# Side-chain substitutions in a nanobody against a cupin type-2 domain-containing protein

The target is a cupin type-2 domain-containing protein.

Target sequence: MFVYNREIPLDDLGGGVQRKILAYSENIMSVEVHFEKGAIGSLHSHPHEQLTYVLSGSFEFTIGDETKIVNAGDVLYKQPNVMHGCVCLEKGVLLDTFTPMRKDFIK

Starting nanobody sequence: QLQLVESGGGLVQAGGSMRLSCAASGSILNIPAGWHRQAPGKQRELVAAIGRTSAAYDDSVKGRFTISRDNTKNTVYLQMNSLKVEDTAVYYCARADPRDPYGALYWGQGTQVTVSS

Structure prediction before any mutation:
């Protein structure tokens, strides 16, 4: 399966956050999340294991009890059910990979 | 439901100081929050954001403005010092709600800050 990013429209989630669902199966999902400067990723949890690659920009992330500033090229591991959230410090894009897929993202 | 009320705006002379408050109806512990502003004819822009332990500032306000929170009062503050005419804008508080897993933000109604020369 080939997925061409330029053919996928951004889905506006509000508050300066936009999303593209890229490729997925039942067992894995790849998603881009675009943040305007100052946009907030709500502190939340889910059962899915998650990697987040910072494709561009700068973010302060909280994962459990740890809070760090991350930049382009950095990677975050989020274990199942860990509370996590962020603040976008410089306009940027995150690449999120979930296992299993986020069925709640698909209507 | 989470409600946000901004206060503390008004008229101030250049060089002066002002503190904005954003009161919330729910717990603010470890909830990311931000202050944005919109000057006439301009797009809304970040002023300051506060995460769990760190704050970030737009370069135009760094060193002059301080974002903070008081968890005992469920309130986020923006202390604005050395105010300039260019700081004139409507200031908006935005906060995340941990009960909303899709990242929706709540915005206040805004408070006007006018800096006179």
């Amino acid at each position: 399966m080939f997925v061409y990013n330029r053919e996928i429209p951004l889905d506006d989630l509000g508050g300066g956050v936009q999303r593209k669902i890229l490729a997925y199966s039942e067992n894995i999902m790849s998603v881009e999340v675009h943040f305007e400067k100052g946009a907030i990723g709500s502190l939340h949890s889910h059962p899915h294991e998650q990697l987040t690659y910072v494709l561009s920009g700068s973010f302060e992330f909280t994962i459990g009890d740890e809070t760090k500033i991350v930049n382009a090229g950095d990677v975050l591991y989020k274990q199942p059910n860990v509370m996590h959230g962020c603040v976008c410090l410089e306009k940027g894009v995150l690449l999120d990979t979930f296992t299993p897929m986020r069925k709640d993202f698909i209507k | 439901q989470l409600q946000l009320v901004e206060s503390g705006g008004g008229l101030v002379q250049a060089g002066g100081s002002m503190r904005l408050s954003c009161a919330a109806s729910g717990s603010i512990l470890n909830i990311p929050a931000g202050w944005h502003r919109q000057a006439p004819g301009k797009q809304r822009e970040l002023v300051a954001a506060i995460g769990r332990t760190s704050a970030a500032y737009d370069d135009s306000v760094k060193g002059r403005f301080t974002i903070s929170r008081d968890n005992t009062k469920n309130t986020v503050y923006l202390q604005m010092n050395s105010l300039k005419v260019e700081d004139t804008a409507v200031y908006y508080c935005a906060r995340a709600d941990p009960r909303d897993p899709y990242g929706a933000l709540y915005w206040g109604q805004g408070t006007q800050v006018t800096v006179s020369s």

All structures and outcomes described here are computed from models of the binding interface, and none is measured.

## CDR2 and the target strands around Glu60 and Val87

The first step changes binder alanine 55 to lysine and alanine 94 to tryptophan. Ala55 has no persistent target contact, and Ala94 only grazes target Ile40. Predicted affinity decreases, and the variant cannot be placed reliably on the target. The indole may be too large for the space beside Ile40, although the lysine could also contribute. The starting design remains the parent, the best design so far, on which the next step builds.

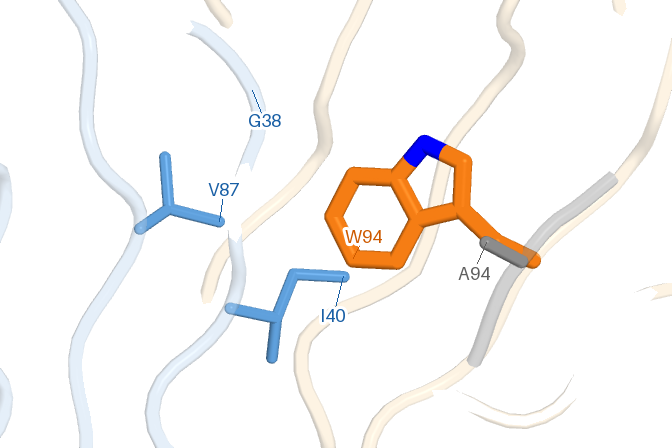
Alanine 94 to tryptophan, overlaid on the parent's pose, with the old side chain in gray, the new one in orange, and target Gly38, Ile40 and Val87 in blue. The close-ups each come from a single predicted structure, whose polar contacts are dashed; the text counts only contacts that most of the models share.

Glycine 51 to tyrosine alters a CDR2 residue in light contact with target Glu60. This substitution is predicted to impair binding, and no well-defined complex emerges. Glycine probably suits the position because there is little room for a side chain, or because the loop needs its backbone flexibility.

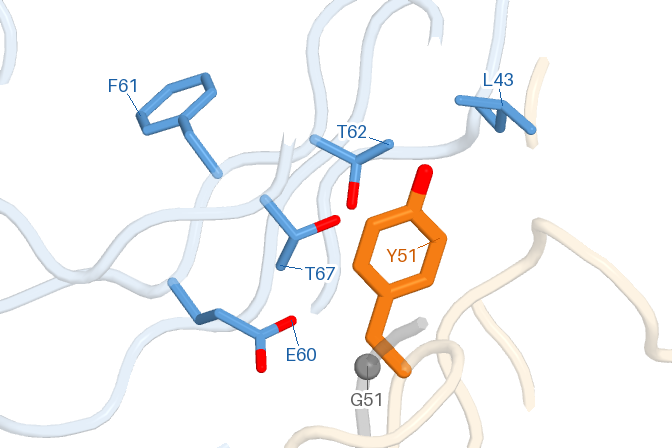
Glycine 51 to tyrosine, overlaid on the parent's pose, with target Leu43, Glu60 and Thr62.

The next step pairs alanine 49 to arginine with serine 54 to asparagine. Binder Ala49 brushes target Val87, while Ser54 lies against target Glu60 and hydrogen-bonds to it, partly through backbone atoms. The variant is predicted to bind more weakly, and its orientation is uncertain. Crowding by arginine and disturbed bonding to Glu60 are both plausible causes.

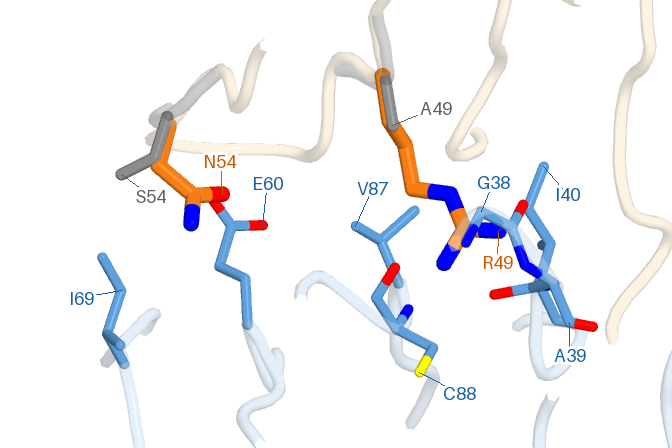
Alanine 49 to arginine and serine 54 to asparagine, overlaid on the parent's pose, with target Gly38, Glu60 and Val87.

Arginine 52 to aspartate comes with glycine 103 to histidine. Binder Arg52 makes a backbone hydrogen bond to target Glu60 and rests on target Thr62 and Thr67; Gly103, in CDR3, skims target Ser42. Predicted affinity falls, with no dependable binding geometry. Aspartate may be repelled by Glu60, but its effect cannot be separated from that of the histidine.

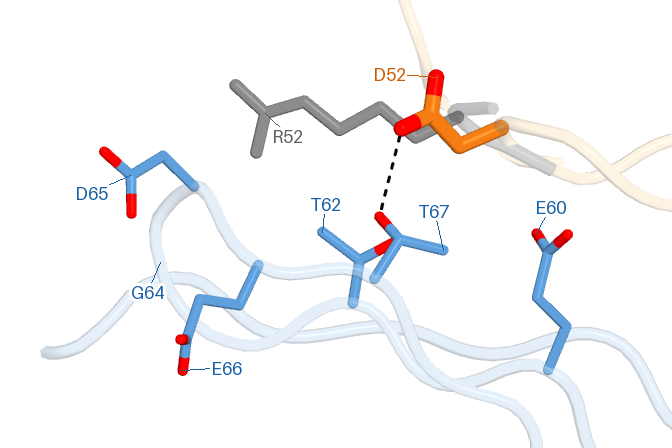
Arginine 52 to aspartate, with target Glu60, Thr62 and Thr67.

Glycine 51 to leucine and alanine 104 to glycine replace residues that lightly touch target Glu60 and Ser42, respectively. Together they are predicted to impair binding, and the arrangement of the complex is unresolved. This agrees with a need for glycine at position 51, though a looser CDR3 could also matter.

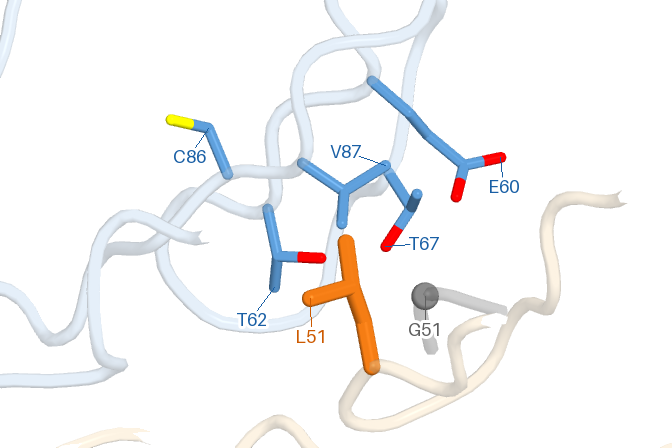
Glycine 51 to leucine, with target Glu60, Cys86 and Val87.

Alanine 49 to glutamine and arginine 52 to histidine revisit the marginal contact with target Val87 and the contacts with target Glu60, Thr62 and Thr67. Weaker binding is predicted, and the nanobody has no clear placement. Both variants that enlarge residue 49 fare poorly, which suggests limited space there, although neither isolates that substitution.

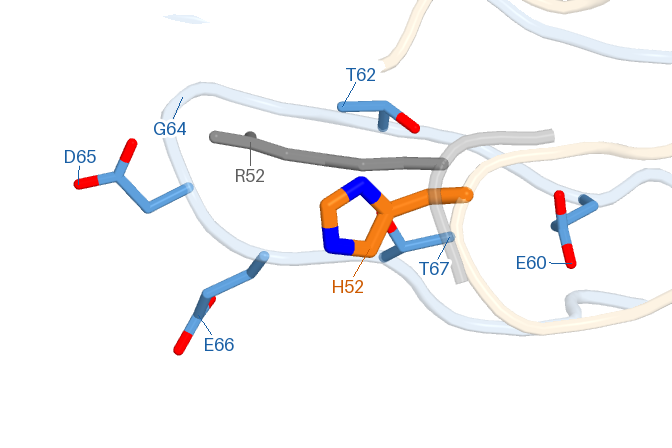
Arginine 52 to histidine, with target Glu60, Thr62 and Thr67.

## CDR3 near target Ser42 and the flanks of CDR2

In CDR3, alanine 96 to glycine is combined with alanine 104 to proline. Ala96 sits against target Ser42, which Ala104 only just reaches. Predicted affinity is essentially unchanged, and the parent is kept. Gly96 retains a faint contact with Ser42, Pro104 has no lasting contact, and binder Tyr102 now meets target Phe105, perhaps offsetting these losses.

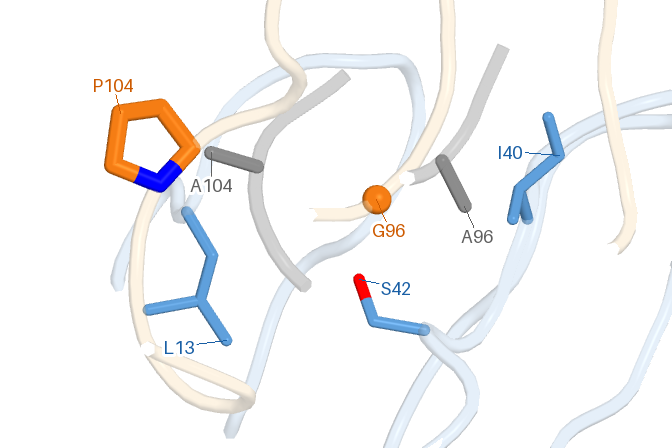
Alanine 96 to glycine and alanine 104 to proline, with target Leu13, Ile40 and Ser42.

Arginine 52 to serine shortens the side chain lying on target Thr62 and Thr67, while aspartate 58 to arginine reverses a charge with no stable target partner. The variant is predicted to bind about as tightly as the parent and is not carried forward. Ser52 loses the threonine contacts but keeps the backbone hydrogen bond to target Glu60, and Arg58 remains unengaged. The long side chain at position 52 therefore appears dispensable.

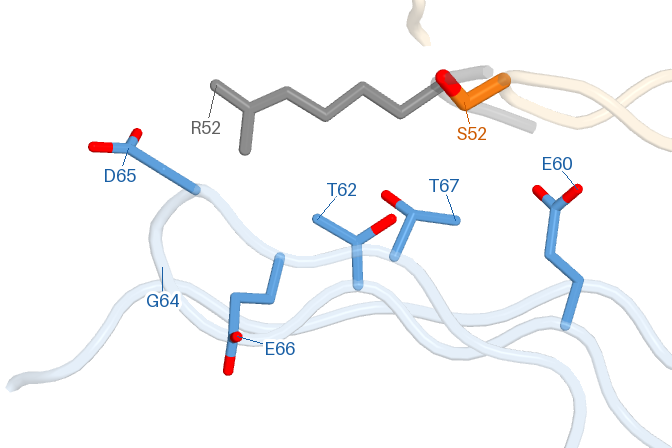
Arginine 52 to serine, with target Glu60, Thr62 and Thr67.

Alanine 55 to threonine modifies a residue that makes no regular contact with the target. Predicted binding stays level, so alanine is retained. Thr55 just reaches target Leu89, apparently too lightly to matter.

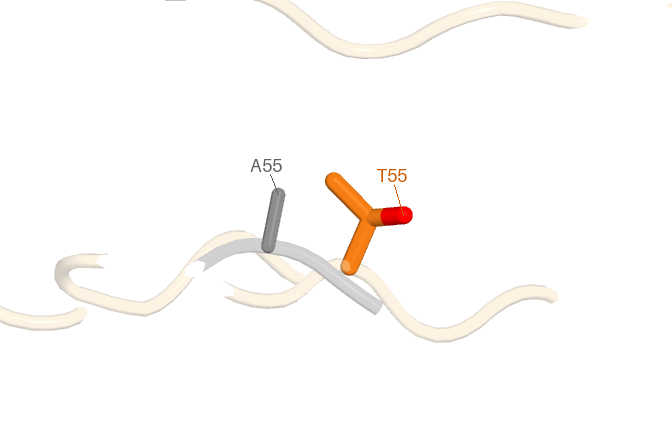
Alanine 55 to threonine, with no target residue near enough to be drawn.

Arginine 52 to threonine is next paired with aspartate 100 to tyrosine. Arg52 contacts target Glu60, Thr62 and Thr67, whereas Asp100 in CDR3 has no consistent partner. Predicted affinity increases, and this variant becomes the parent. Thr52 preserves the backbone hydrogen bond to Glu60. Binder Asp97, Tyr100 and Pro101 all gain backbone-mediated hydrogen bonds with target Ser42, and binder Tyr102 settles against target Gly41. A better-seated CDR3 is a likely explanation, but neither substitution can be credited alone.

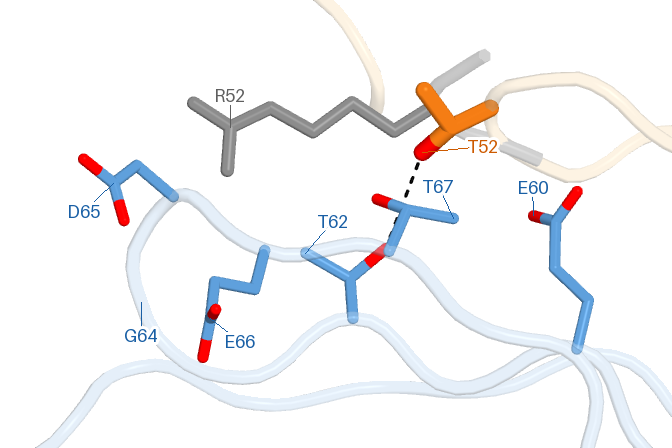
Arginine 52 to threonine, with target Glu60, Thr62 and Thr67.

Threonine 52 to serine removes a methyl group from a residue that makes a backbone hydrogen bond to target Glu60. There is no appreciable change in predicted affinity, and threonine stays. Ser52 keeps the bond and leans on target Thr67, suggesting that either small hydroxyl side chain serves in this parent.

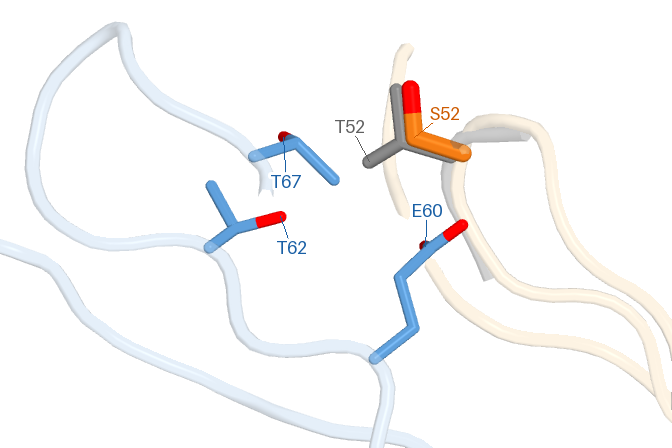
Threonine 52 to serine, with target Glu60, Thr62 and Thr67.

## The target surfaces around Gly15 and Leu89

Glycine 103 to tyrosine adds a ring where CDR3 now skims target Leu13, Gly14, Gly15 and Val17. The substitution is predicted to impair binding. Tyr103 lies against Leu13 and binder Leu105 gains contact with target Ile40, but binder Pro101 loses its main-chain hydrogen bond with target Ser42, and binder Tyr102 leaves target Val17 and Phe35. Accommodating the ring seems to displace the loop at a cost greater than the new packing repays.

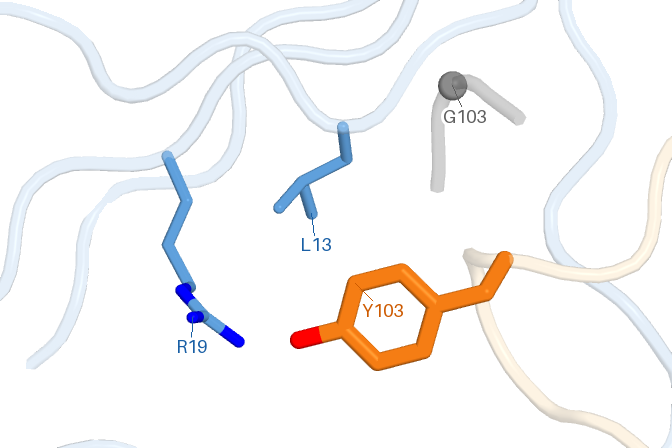
Glycine 103 to tyrosine, with the parent overlaid on the new pose beside target Leu13 and Arg19.

Alanine 33 to methionine in CDR1 accompanies alanine 56 to valine in CDR2. Ala33 grazes target Ile40, and Ala56 rests against target Lys37 and Leu89. The variant is predicted to bind much more tightly and becomes the parent. Both new residues keep the same partners, and binder Asn30 gains contact with target Thr62. Valine may fill the space between the leucine and the aliphatic part of the lysine more fully, but the contacts neither explain the size of the gain nor show which substitution supplies it.

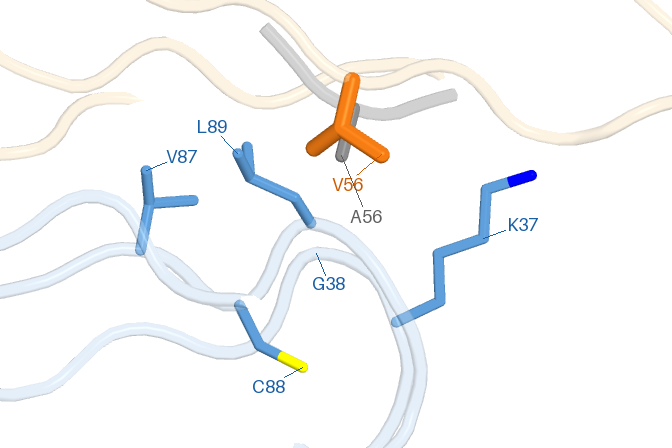
Alanine 56 to valine, with target Lys37, Val87 and Leu89.

Glycine 51 to methionine places a flexible side chain at a position in slight contact with target Glu60 and Val87. Predicted affinity decreases sharply, and the model offers no trustworthy complex. Aromatic, branched and flexible replacements have all appeared in poorer variants, strengthening the inference that this site needs glycine.

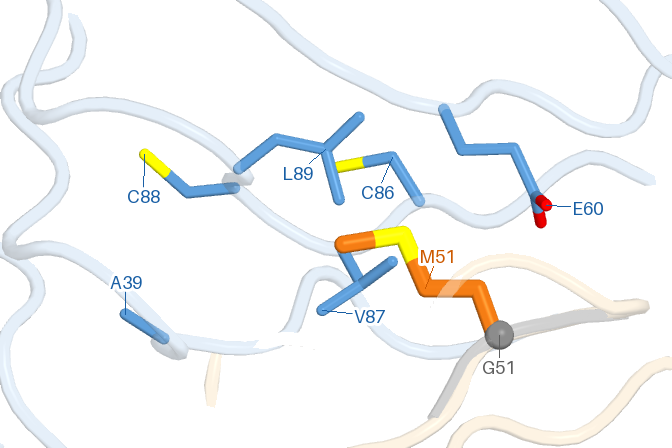
Glycine 51 to methionine, overlaid on the parent's pose, with target Glu60, Val87 and Leu89.

The following step joins isoleucine 31 to leucine with glycine 103 to methionine. Binder Ile31 sits against target Leu43, and in this parent Gly103 shares a main-chain hydrogen bond with target Gly15. Binding is predicted to weaken. Leu31 scarcely reaches Leu43, while Met103 loses the bond and only brushes target Leu13 and Gly14. Binder Pro32 gains contact with target Cys86, but Tyr102 again parts from target Phe35. That recurring loss suggests that bulk at position 103 shifts CDR3, though looser CDR1 packing may contribute.

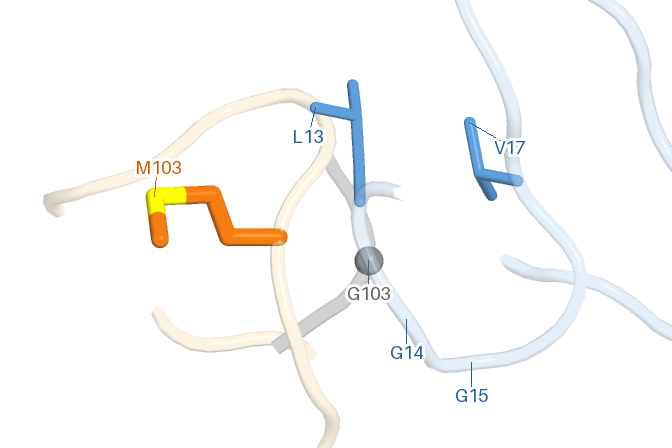
Glycine 103 to methionine, with target Leu13, Gly14, Gly15 and Val17.

## The target segment from Ile40 to His44 and its neighbors

Threonine 53 to aspartate and proline 101 to lysine introduce charges into CDR2 and CDR3. Thr53 hydrogen-bonds to target Glu60, while Pro101 makes backbone hydrogen bonds with target Ser42 and lies against target His44. The pair is predicted to impair binding severely. Asp53 keeps only its backbone bond to Glu60 and brings a negative charge close to that carboxylate. Lys101 retains the main-chain bond with Ser42 and the His44 contact, but approaches the positively charged target Arg102. Repulsion at either site, or both, is the likely cause.

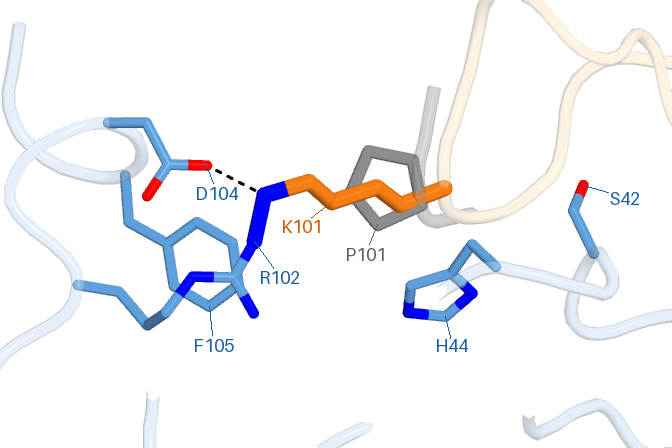
Proline 101 to lysine, with target Ser42, His44 and Arg102.

Proline 32 to leucine is made together with threonine 52 to serine. Pro32 rests on target Ile40, and Thr52 now hydrogen-bonds to target Thr62 as well as Glu60 while touching target Thr67. A large decrease in predicted affinity follows, with no credible docking arrangement. Because serine was tolerated earlier, suspicion falls on the loss of the compact, rigid proline, although Thr52 may matter more in this parent.

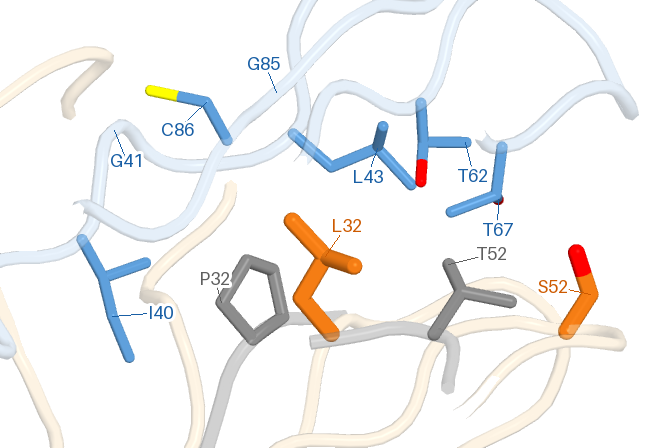
Proline 32 to leucine and threonine 52 to serine, with target Ile40, Thr62 and Thr67.

Proline 101 to aspartate puts a carboxylate at the position that contacts target Ser42 and His44. The substitution is predicted to improve binding and is retained. Asp101 preserves those contacts, adds a hydrogen bond to His44, lies against target Phe105 and forms a salt bridge with target Arg102. These gains apparently outweigh the nearby like charge of target Asp104 and the loss of binder Tyr102's contact with target Phe35 and hydrogen bond to target Asp96. Charge pairing with Arg102 would also fit the poor result of the lysine-containing variant.

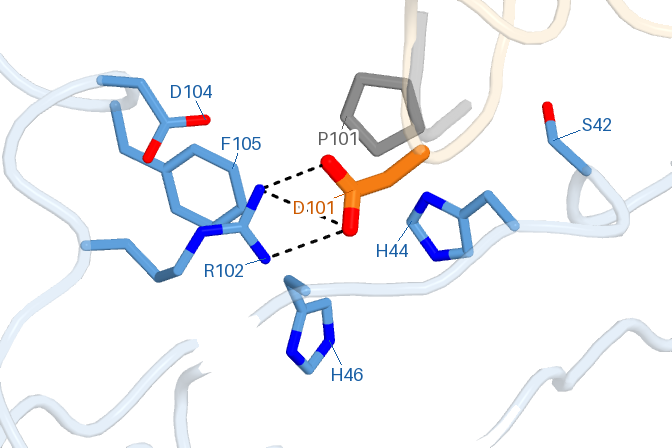
Proline 101 to aspartate, with target Ser42, His44, Arg102, Asp104 and Phe105.

## The interface as a whole

The best design of the series carries alanine 33 to methionine, arginine 52 to threonine, alanine 56 to valine, aspartate 100 to tyrosine and proline 101 to aspartate. It is predicted to bind far more tightly than the starting nanobody, and its interface is modelled with confidence.

Final nanobody sequence: QLQLVESGGGLVQAGGSMRLSCAASGSILNIPMGWHRQAPGKQRELVAAIGTTSAVYDDSVKGRFTISRDNTKNTVYLQMNSLKVEDTAVYYCARADPRYDYGALYWGQGTQVTVSS

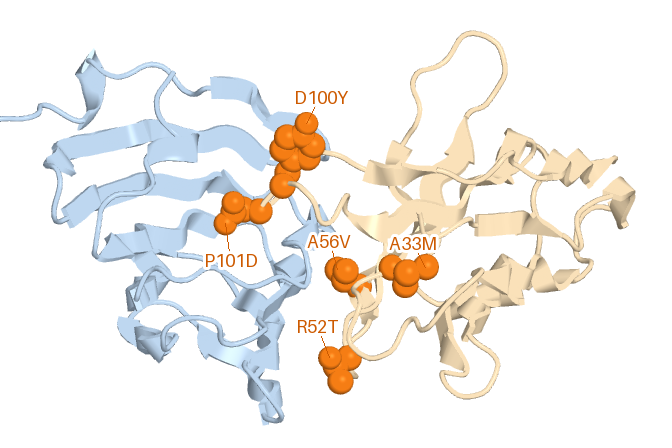
The whole final complex, with the target in pale blue, the binder in pale orange and the side chains that differ from the start as orange spheres.

In CDR2, the predictions favor small, neutral hydroxyl side chains at positions 52 to 54, hydrogen-bonded around target Glu60. They also favor valine at 56, against target Lys37 and Leu89, in combination with methionine at 33. Target Lys37 is further held by a backbone hydrogen bond from binder Tyr57 and a salt bridge with binder Asp59. In CDR1, Ile31 and Pro32 provide nonpolar contacts with target Leu43 and Ile40.

In CDR3, the favored loop hydrogen-bonds to target Ser42 through residues 97, 100 and 101, with tyrosine at 100 and an aspartate at 101 facing target His44 and Arg102. Aromatic Tyr102 covers target Leu13, Val17, Arg19 and Val33, and Gly103 lets the main chain pair with target Gly15.

The predictions argue most clearly against bulky replacements for binder Gly51 and Gly103. With less certainty, because the evidence comes from paired substitutions, they also disfavor large residues at 49 and 94, the loss of Pro32, acidic side chains beside target Glu60 and a basic one beside target Arg102.